# Antibody variants against a Thermoproteaceae ferredoxin domain

The target is a 4Fe-4S ferredoxin iron-sulfur binding domain protein from Thermoproteaceae.

Target (residues carry no prefix): MNFRLRVEVLSNCVGCGICWTVCPKGVLAGRLRSKAYVLNESLCSGCFSCQNNCPYSAIRVTPIQY

Starting Fv (heavy chain H: and light chain L:, each numbered sequentially): VH: QVQLVQSGAEVKKPGSSVKVSCKASGGTSSDYYLSWVRQAPGQGLEWMGWILPYINLKNYAQKFQGRVIITADESSNTAYMELNSLKSEDTAVYYCAKLFELVATPEDPLTEGYLDIWGQGTMVTVSS VL: DIVLTQTPLSLPVSLGDQASISCRSSQSLLHSNGQTYLHWYLQKPGQSPKLLIYKVSNRASGVPDRFSGSGSGTDFTLKISRVEAEDLGVYFCSQNLNIFRTTFGAGTKLELK

Modelled complex:
Amino acid sequence: MNFRLRVEVLSNCVGCGICWTVCPKGVLAGRLRSKAYVLNESLCSGCFSCQNNCPYSAIRVTPIQY
Amino acid sequence: QVQLVQSGAEVKKPGSSVKVSCKASGGTSSDYYLSWVRQAPGQGLEWMGWILPYINLKNYAQKFQGRVIITADESSNTAYMELNSLKSEDTAVYYCAKLFELVATPEDPLTEGYLDIWGQGTMVTVSS
Amino acid sequence: DIVLTQTPLSLPVSLGDQASISCRSSQSLLHSNGQTYLHWYLQKPGQSPKLLIYKVSNRASGVPDRFSGSGSGTDFTLKISRVEAEDLGVYFCSQNLNIFRTTFGAGTKLELK
């Protein structure tokens, strides 16, 4: 069984920048006040730092089978 | 070019509170993290906390948790730091400082995290 | 919290001397993104701190090339190749490995003999 990690930015993101500052792999990008966006989810290592540090729970990292 | 202008010096008695203002002007964006740092006479710099004004998101250093209140009024581009239950060891110059442009783009996915613009400082003296 | 230890705390010099200031961190300042979050500030007498060097070795705008920074991991150095009168003041190293939690070294006072 193979799987990838899917990275999502939910609609309640407030653009605080925490998720893309803590990501070590450049998966997320953005600027303050604007909703963060996924730049390259294939680089995600599954550390969950972005999800765990988001003060609004607006980042979701989930495994998906392929 | 953002400039940070702070309120004037204050003399306070032990047990009272102080509220220092930091007004931002100039520059092309007002969206940034603002930190508060203090410096006791003849001593080093001590980080107190930060605020992201437009969502009122804030974080305090453990030492000041419960005594410091950091706020902002986005309509006036002014942030405030209030320190309660003042003691003589709170005598210091209090600075506000802006975190450098916090952005991540496809061209530069790494951000920088130093304090690039500092206010002029506000001397707070606590004496009986 | 990450502790930064600066040495020396006082550095007497003559104008034209080379000066070297050390900053040692209680843990590595290398972030998993490959960047090292160690900065240097200069506070001239009666002034607020000003950024001098960011991320180990990058000079801030307007900083003369006689200033250089080096180091990695836990050990960092600021060098001034030829001290000028305008360089006198207190030098602080600073870290923000967690970009939202900053600590400072105790400072090194660069002063005339």

All structures and binding outcomes here are computational predictions, not assay results.

## H:Y54F+H:L110H

H:Y54F+H:L110H seems to enhance predicted affinity over the starting design. In CDR-H2, H:Tyr54 hydrogen-bonds to the backbone of Val14, Gly15 and Arg33 and packs against Arg33. Phenylalanine gives up those bonds but lies against both Leu32 and Arg33, suggesting that the hydroxyl is dispensable. In CDR-H3, H:His110 brushes Cys23, Pro24 and Gly26, where leucine has no steady contact. Either replacement could account for the gain, and both are carried forward.

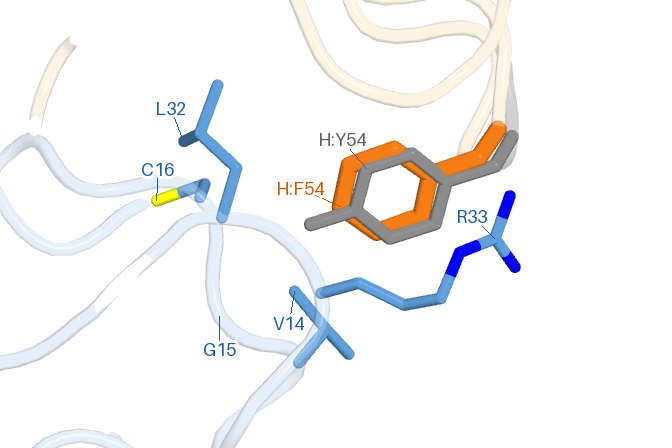
H:Y54F near Val14, Gly15, Leu32 and Arg33, with the old side chain gray, the new one orange and target residues blue. Dashes in these pictures mark polar contacts in a single prediction; a bond that most other predictions lack is treated as absent in the text.

## H:L52R+H:F54I+H:A104I

The prediction is that H:L52R+H:F54I+H:A104I greatly weakens binding. In the best design so far, H:Leu52 rests on Cys16 and H:Phe54 on Leu32 and Arg33, while H:Ala104 in CDR-H3 fits against Trp20 and Ala29 and forms a backbone hydrogen bond with Gly30. The variant cannot be placed reliably on the target, so its contacts are unknown. A charge beside Cys16, the lost ring and crowding near Trp20 are all plausible causes.

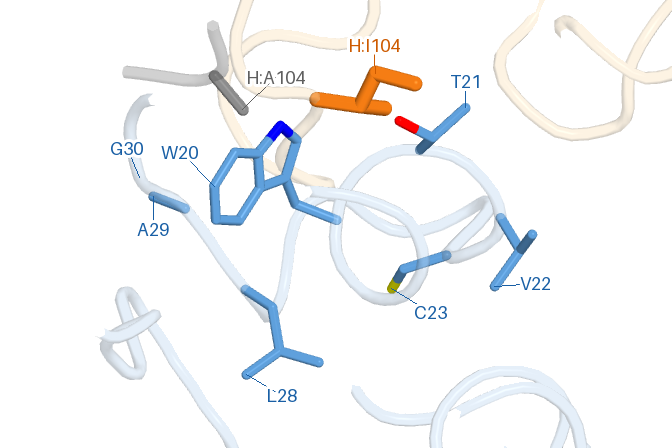
H:A104I near Trp20, Ala29 and Gly30, with the variant laid onto the earlier design's pose.

## H:T105D

Against the target, the H:T105D variant is predicted to perform on par with the best design so far. H:Thr105 in CDR-H3 only grazes Ala29 and Leu39, and aspartate does the same while also brushing Tyr37. This peripheral position appears to tolerate a charge without profiting from it, and threonine stays.

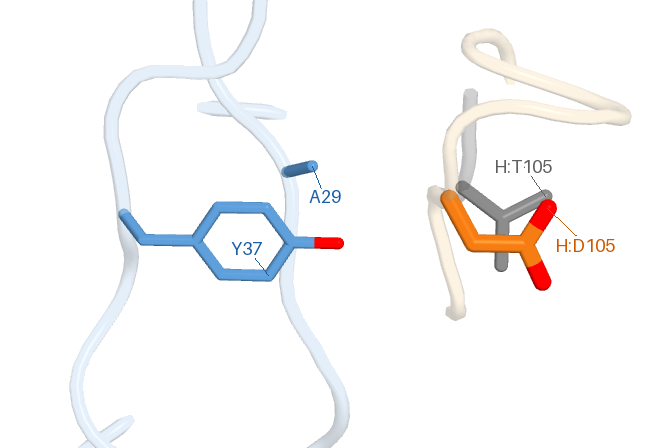
H:T105D beside Ala29 and Tyr37.

## H:T111P+H:E112D+H:G113V

H:T111P+H:E112D+H:G113V seems to raise predicted affinity. Within CDR-H3, H:Pro111 packs against the helical Trp20 and Thr21, which threonine only skims. H:Val113 gains a light touch on Thr21, and neither acid at H:112 holds a contact. Elsewhere, H:Ile55 picks up Tyr56 and L:Ile99 loses Thr21.

Proline offers a compact nonpolar surface and, like replacing glycine, may stiffen the loop, though the individual contributions are not separated. All three replacements join the best design so far.

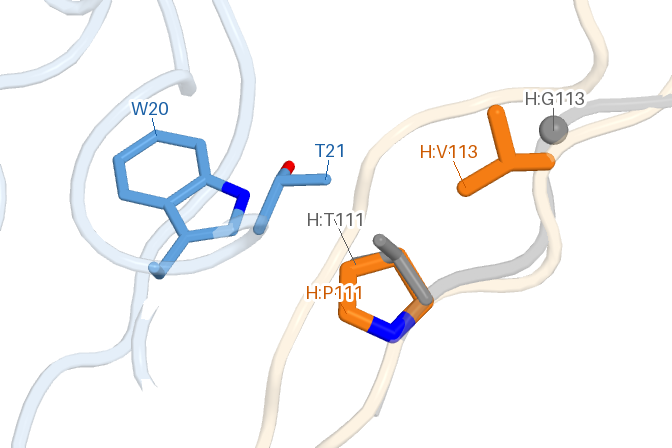
H:T111P and H:G113V beside Trp20 and Thr21.

## H:F54Y+H:A104M+L:H31Y

H:F54Y+H:A104M+L:H31Y is expected to weaken binding. The restored H:Tyr54 regains hydrogen bonds to the Gly15 and Arg33 backbone, and H:Met104 adds Gly26 to alanine's contacts. In CDR-L1, L:Tyr31 packs on Val22 and bonds to its backbone, where histidine makes only a glancing contact. However, H:Ile55 loses Tyr56, and H:His110 loses the packing it has by now with Pro24. The larger side chains may gain locally at the expense of the overall fit.

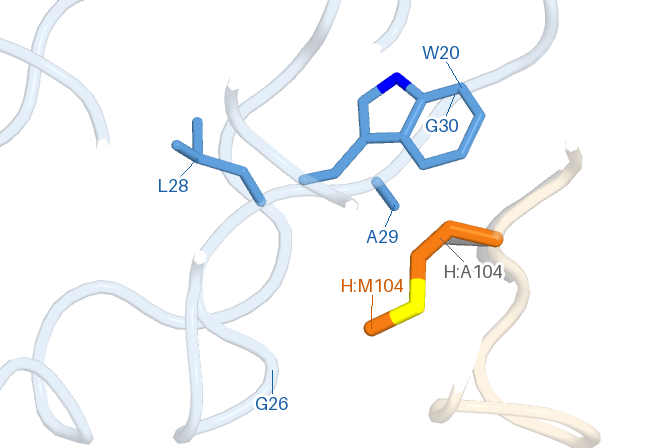
H:A104M among Trp20, Gly26, Ala29 and Gly30.

## H:Y33W+H:T105L

Against the target, the H:Y33W+H:T105L variant is predicted to perform far worse than the best design so far. H:Tyr33 in CDR-H1 hydrogen-bonds to the Cys16 backbone and packs on Leu32. Tryptophan keeps both contacts and adds Ile18, while H:Leu105 stays peripheral, near Arg31 and Leu39. H:Phe54 loses Leu32 and L:Ile99 regains Thr21. The bulkier ring may disturb its neighbors, but the contacts do not explain so large a drop.

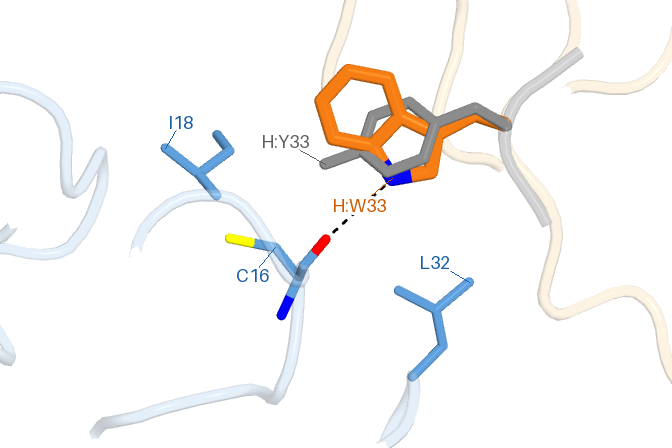
H:Y33W beside Cys16, Ile18 and Leu32.

## H:V103T+H:A104N+H:P109F

H:V103T+H:A104N+H:P109F seems to diminish predicted affinity. H:Thr103 packs on Arg31 as valine does. H:Asn104 keeps Trp20 and Gly30 but trades packing on Ala29 for a hydrogen bond to the Leu28 backbone. H:Phe109 lies against Lys25 and Gly26, whereas proline just brushes Trp20 and Gly26. L:Ile99 regains Thr21, but H:Tyr33 loses Leu32 and H:His110 loses Pro24. The added polarity or the removal of proline may unsettle CDR-H3.

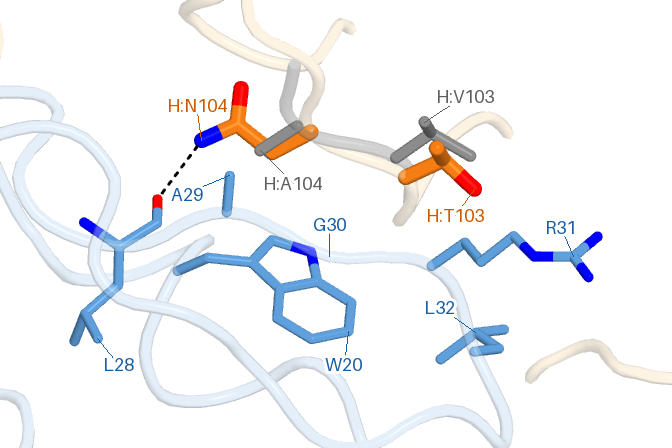
H:A104N and H:V103T near Trp20, Leu28, Gly30 and Arg31.

## H:S30Y+H:L102M+L:I99H

The prediction is that H:S30Y+H:L102M+L:I99H weakens binding. Neither residue at H:30 in CDR-H1 engages the target steadily. H:Met102 in CDR-H3 keeps leucine's backbone hydrogen bond to Trp20 and its packing on Leu32, and adds Gly17. In CDR-L3, L:Ile99 packs on Ile18, whereas histidine packs against and hydrogen-bonds to Asn53 instead. Giving up that hydrophobic pairing is a plausible cost, though it is not tested alone.

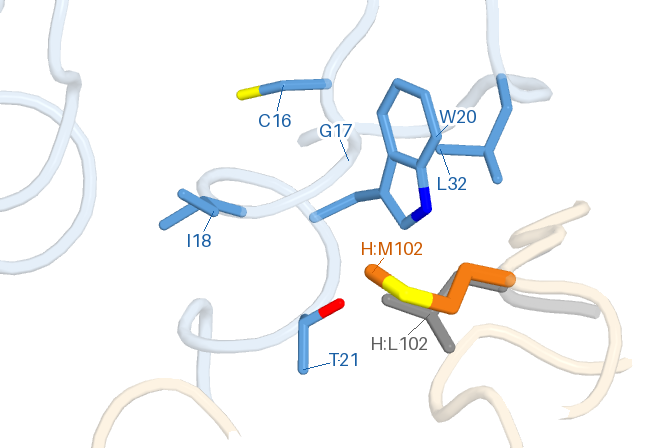
H:L102M near Gly17, Trp20 and Leu32.

## H:A104L+H:P106I+H:P111I

Against the target, the H:A104L+H:P106I+H:P111I variant is predicted to fare much worse than the best design so far. H:Leu104 retains alanine's contacts, and H:Ile106 packs on Leu39 as proline does. H:Ile111, however, only skims Trp20 and Thr21, where proline sits firmly. H:His110 loses Pro24, while L:Ile99 regains Thr21. All three new residues are hydrophobic, so the likelier problem is shape, with two prolines gone from CDR-H3.

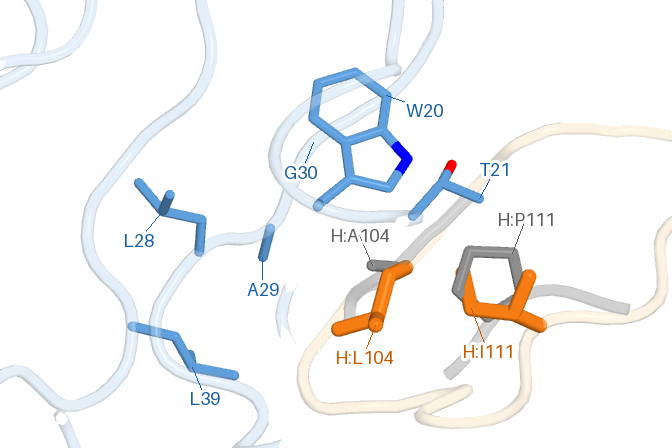
H:A104L and H:P111I near Trp20, Thr21, Ala29 and Gly30.

## H:L52P+H:T105F

H:L52P+H:T105F seems to lower predicted affinity. Proline at H:52 loses leucine's packing on Cys16, and H:Ile55 takes up that contact while losing Tyr56. H:Phe105 merely brushes Tyr37 and Leu39, much as threonine brushes Ala29 and Leu39. The change in CDR-H2 is the likelier cause, since proline is shorter than leucine and constrains the backbone.

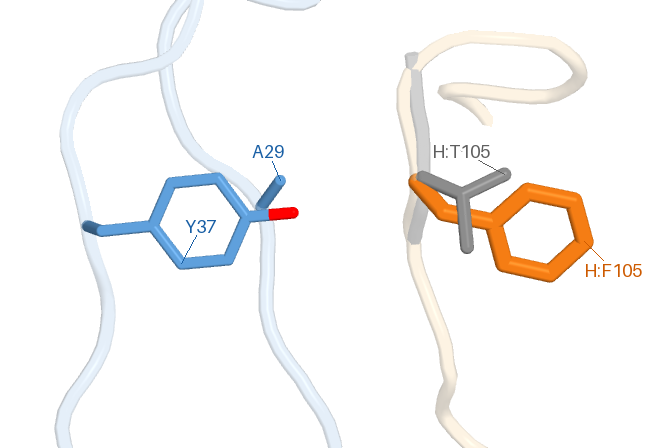
H:T105F beside Ala29 and Tyr37.

## H:S30K+H:Y32R+H:Y33S

H:S30K+H:Y32R+H:Y33S is expected to weaken binding sharply. In the best design so far, H:Ser30 has no steady contact, H:Tyr32 grazes Leu32, and H:Tyr33 engages both Cys16 and Leu32. No reliable binding pose emerges for the variant. Serine probably cannot span the distance that tyrosine does, and two new positive charges in CDR-H1 may be unwelcome near Arg31 and Arg33.

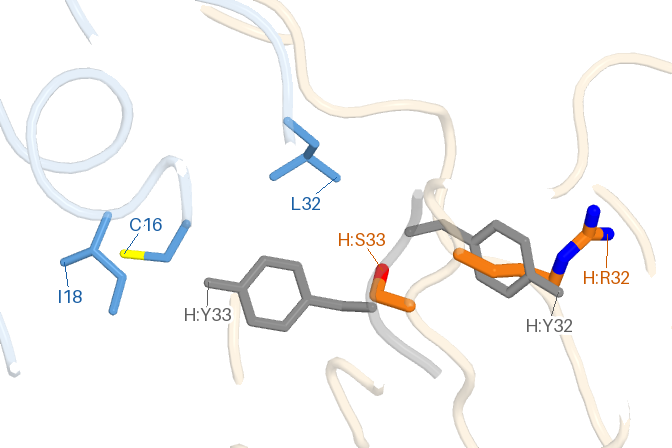
H:Y33S and H:Y32R near Cys16, Ile18 and Leu32.

## H:P111E

Against the target, the H:P111E variant is predicted to perform far worse than the best design so far. Glutamate loses proline's packing on Trp20 and Thr21 and finds no steady partner. As a lone replacement, it shows that this position matters in the predictions. A flexible, charged side chain probably suits the tryptophan surface poorly and may also loosen the loop.

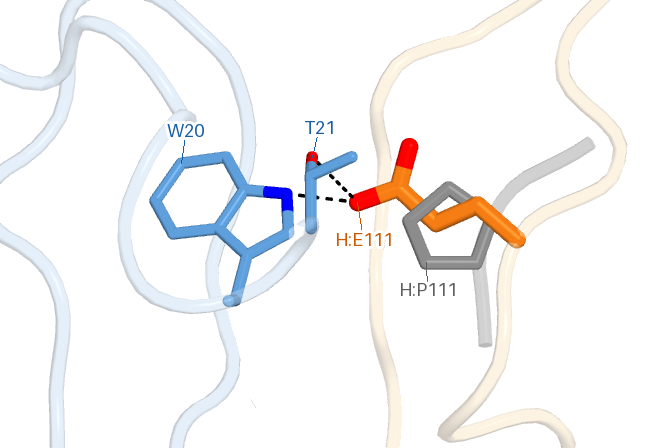
H:P111E beside Trp20 and Thr21.

## H:L102R

H:L102R seems to diminish predicted affinity. Leucine's packing on Leu32 and backbone hydrogen bond to Trp20 both disappear, and arginine holds no steady contact. H:Glu101 now hydrogen-bonds to Trp20 and Thr21, and H:Asp31 touches Leu32. Meanwhile, H:Tyr33 loses Leu32, H:Ala104 loses its bond with Gly30, and H:His110 loses Pro24. This rearrangement suggests that the site cannot accommodate a long, charged side chain without shifting CDR-H3.

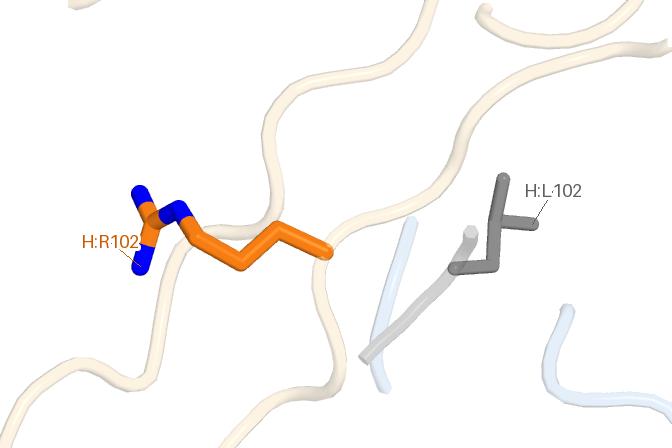
H:L102R, with the old binder laid onto the new pose and no target residue close enough to draw.

## L:R101P

The prediction is that L:R101P strengthens binding. Neither arginine nor proline at this CDR-L3 position has a steady target contact, so the effect appears indirect. L:Ile99 regains Thr21, and H:Glu101 takes over packing on Leu32 from H:Tyr33 and H:Leu102. Proline may favor a useful loop shape, or removing the charge may help, but the contacts do not settle this. The replacement is carried forward.

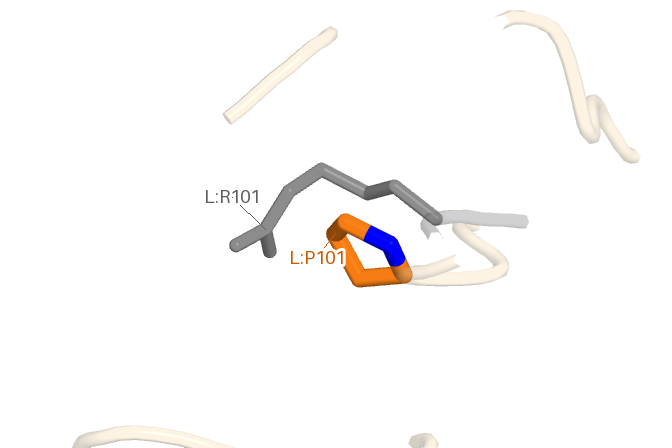
L:R101P, with no target residue close enough to draw.

## H:Y33F+H:A104S+H:P111A

Against the target, the H:Y33F+H:A104S+H:P111A variant is predicted to fall far below the best design so far. Without the hydroxyl, H:Phe33 loses tyrosine's hydrogen bond and packing with Cys16 and only grazes Cys16, Ile18 and Leu32. H:Ser104 preserves alanine's contacts, but H:Ala111 merely skims Thr21, where proline packs. H:Phe54 and H:Glu101 also lose Leu32, and H:His110 loses Pro24. The replacements at H:33 and H:111 are the likeliest causes.

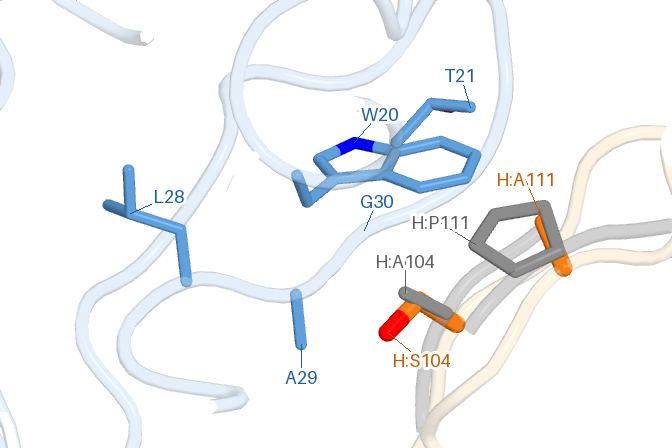
H:A104S and H:P111A near Trp20, Thr21, Ala29 and Gly30.

## Final design

The best design overall carries H:Y54F+H:L110H+H:T111P+H:E112D+H:G113V+L:R101P. It is predicted to bind far better than the starting design, with a confidently modelled interface.

Final sequence: VH: QVQLVQSGAEVKKPGSSVKVSCKASGGTSSDYYLSWVRQAPGQGLEWMGWILPFINLKNYAQKFQGRVIITADESSNTAYMELNSLKSEDTAVYYCAKLFELVATPEDPHPDVYLDIWGQGTMVTVSS VL: DIVLTQTPLSLPVSLGDQASISCRSSQSLLHSNGQTYLHWYLQKPGQSPKLLIYKVSNRASGVPDRFSGSGSGTDFTLKISRVEAEDLGVYFCSQNLNIFPTTFGAGTKLELK

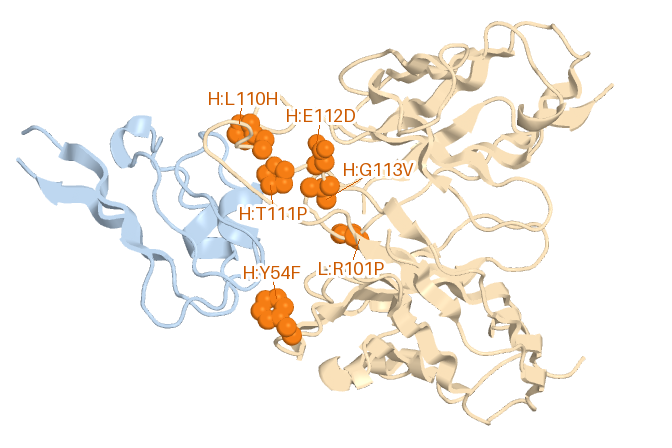
The final complex, with the target pale blue, the binder pale orange and side chains that differ from the start as orange spheres.

## What the target wants from a binder

The predictions favor a compact, largely nonpolar CDR-H3 against Trp20, Thr21 and Ala29 to Arg31. Single replacements support proline at H:111 and leucine at H:102 over charged alternatives. H:Ala104 fits against Trp20 and Ala29 and bonds to the Gly30 backbone. Every variant replacing it does worse, though always alongside other changes. H:Val103, H:Pro106 and H:His110 extend the contact to Arg31, Leu39 and Pro24, while H:105 is peripheral and tolerates aspartate.

Around Cys16, the predictions favor H:Tyr33, with its hydrogen-bonding hydroxyl, and H:Leu52. Nearby, H:Ile55 covers Val14 and Tyr56, and H:Leu57 covers Pro55 and Tyr56. Arg33 is met by the H:Phe54 ring and by salt bridges from H:Asp31 and framework H:Glu74, neither of which is varied. In the light chain, the favored design has nonpolar L:Ile99 against Ile18 and Thr21, supported by proline at L:101.

The changes to avoid are charges at H:102 or H:111 and, less certainly, added bulk at H:104, replacement of H:Tyr33, loss of CDR-H3 prolines and positive charge in CDR-H1. Extra local contacts do not ensure better predicted binding, and often coincide with losses elsewhere in the interface.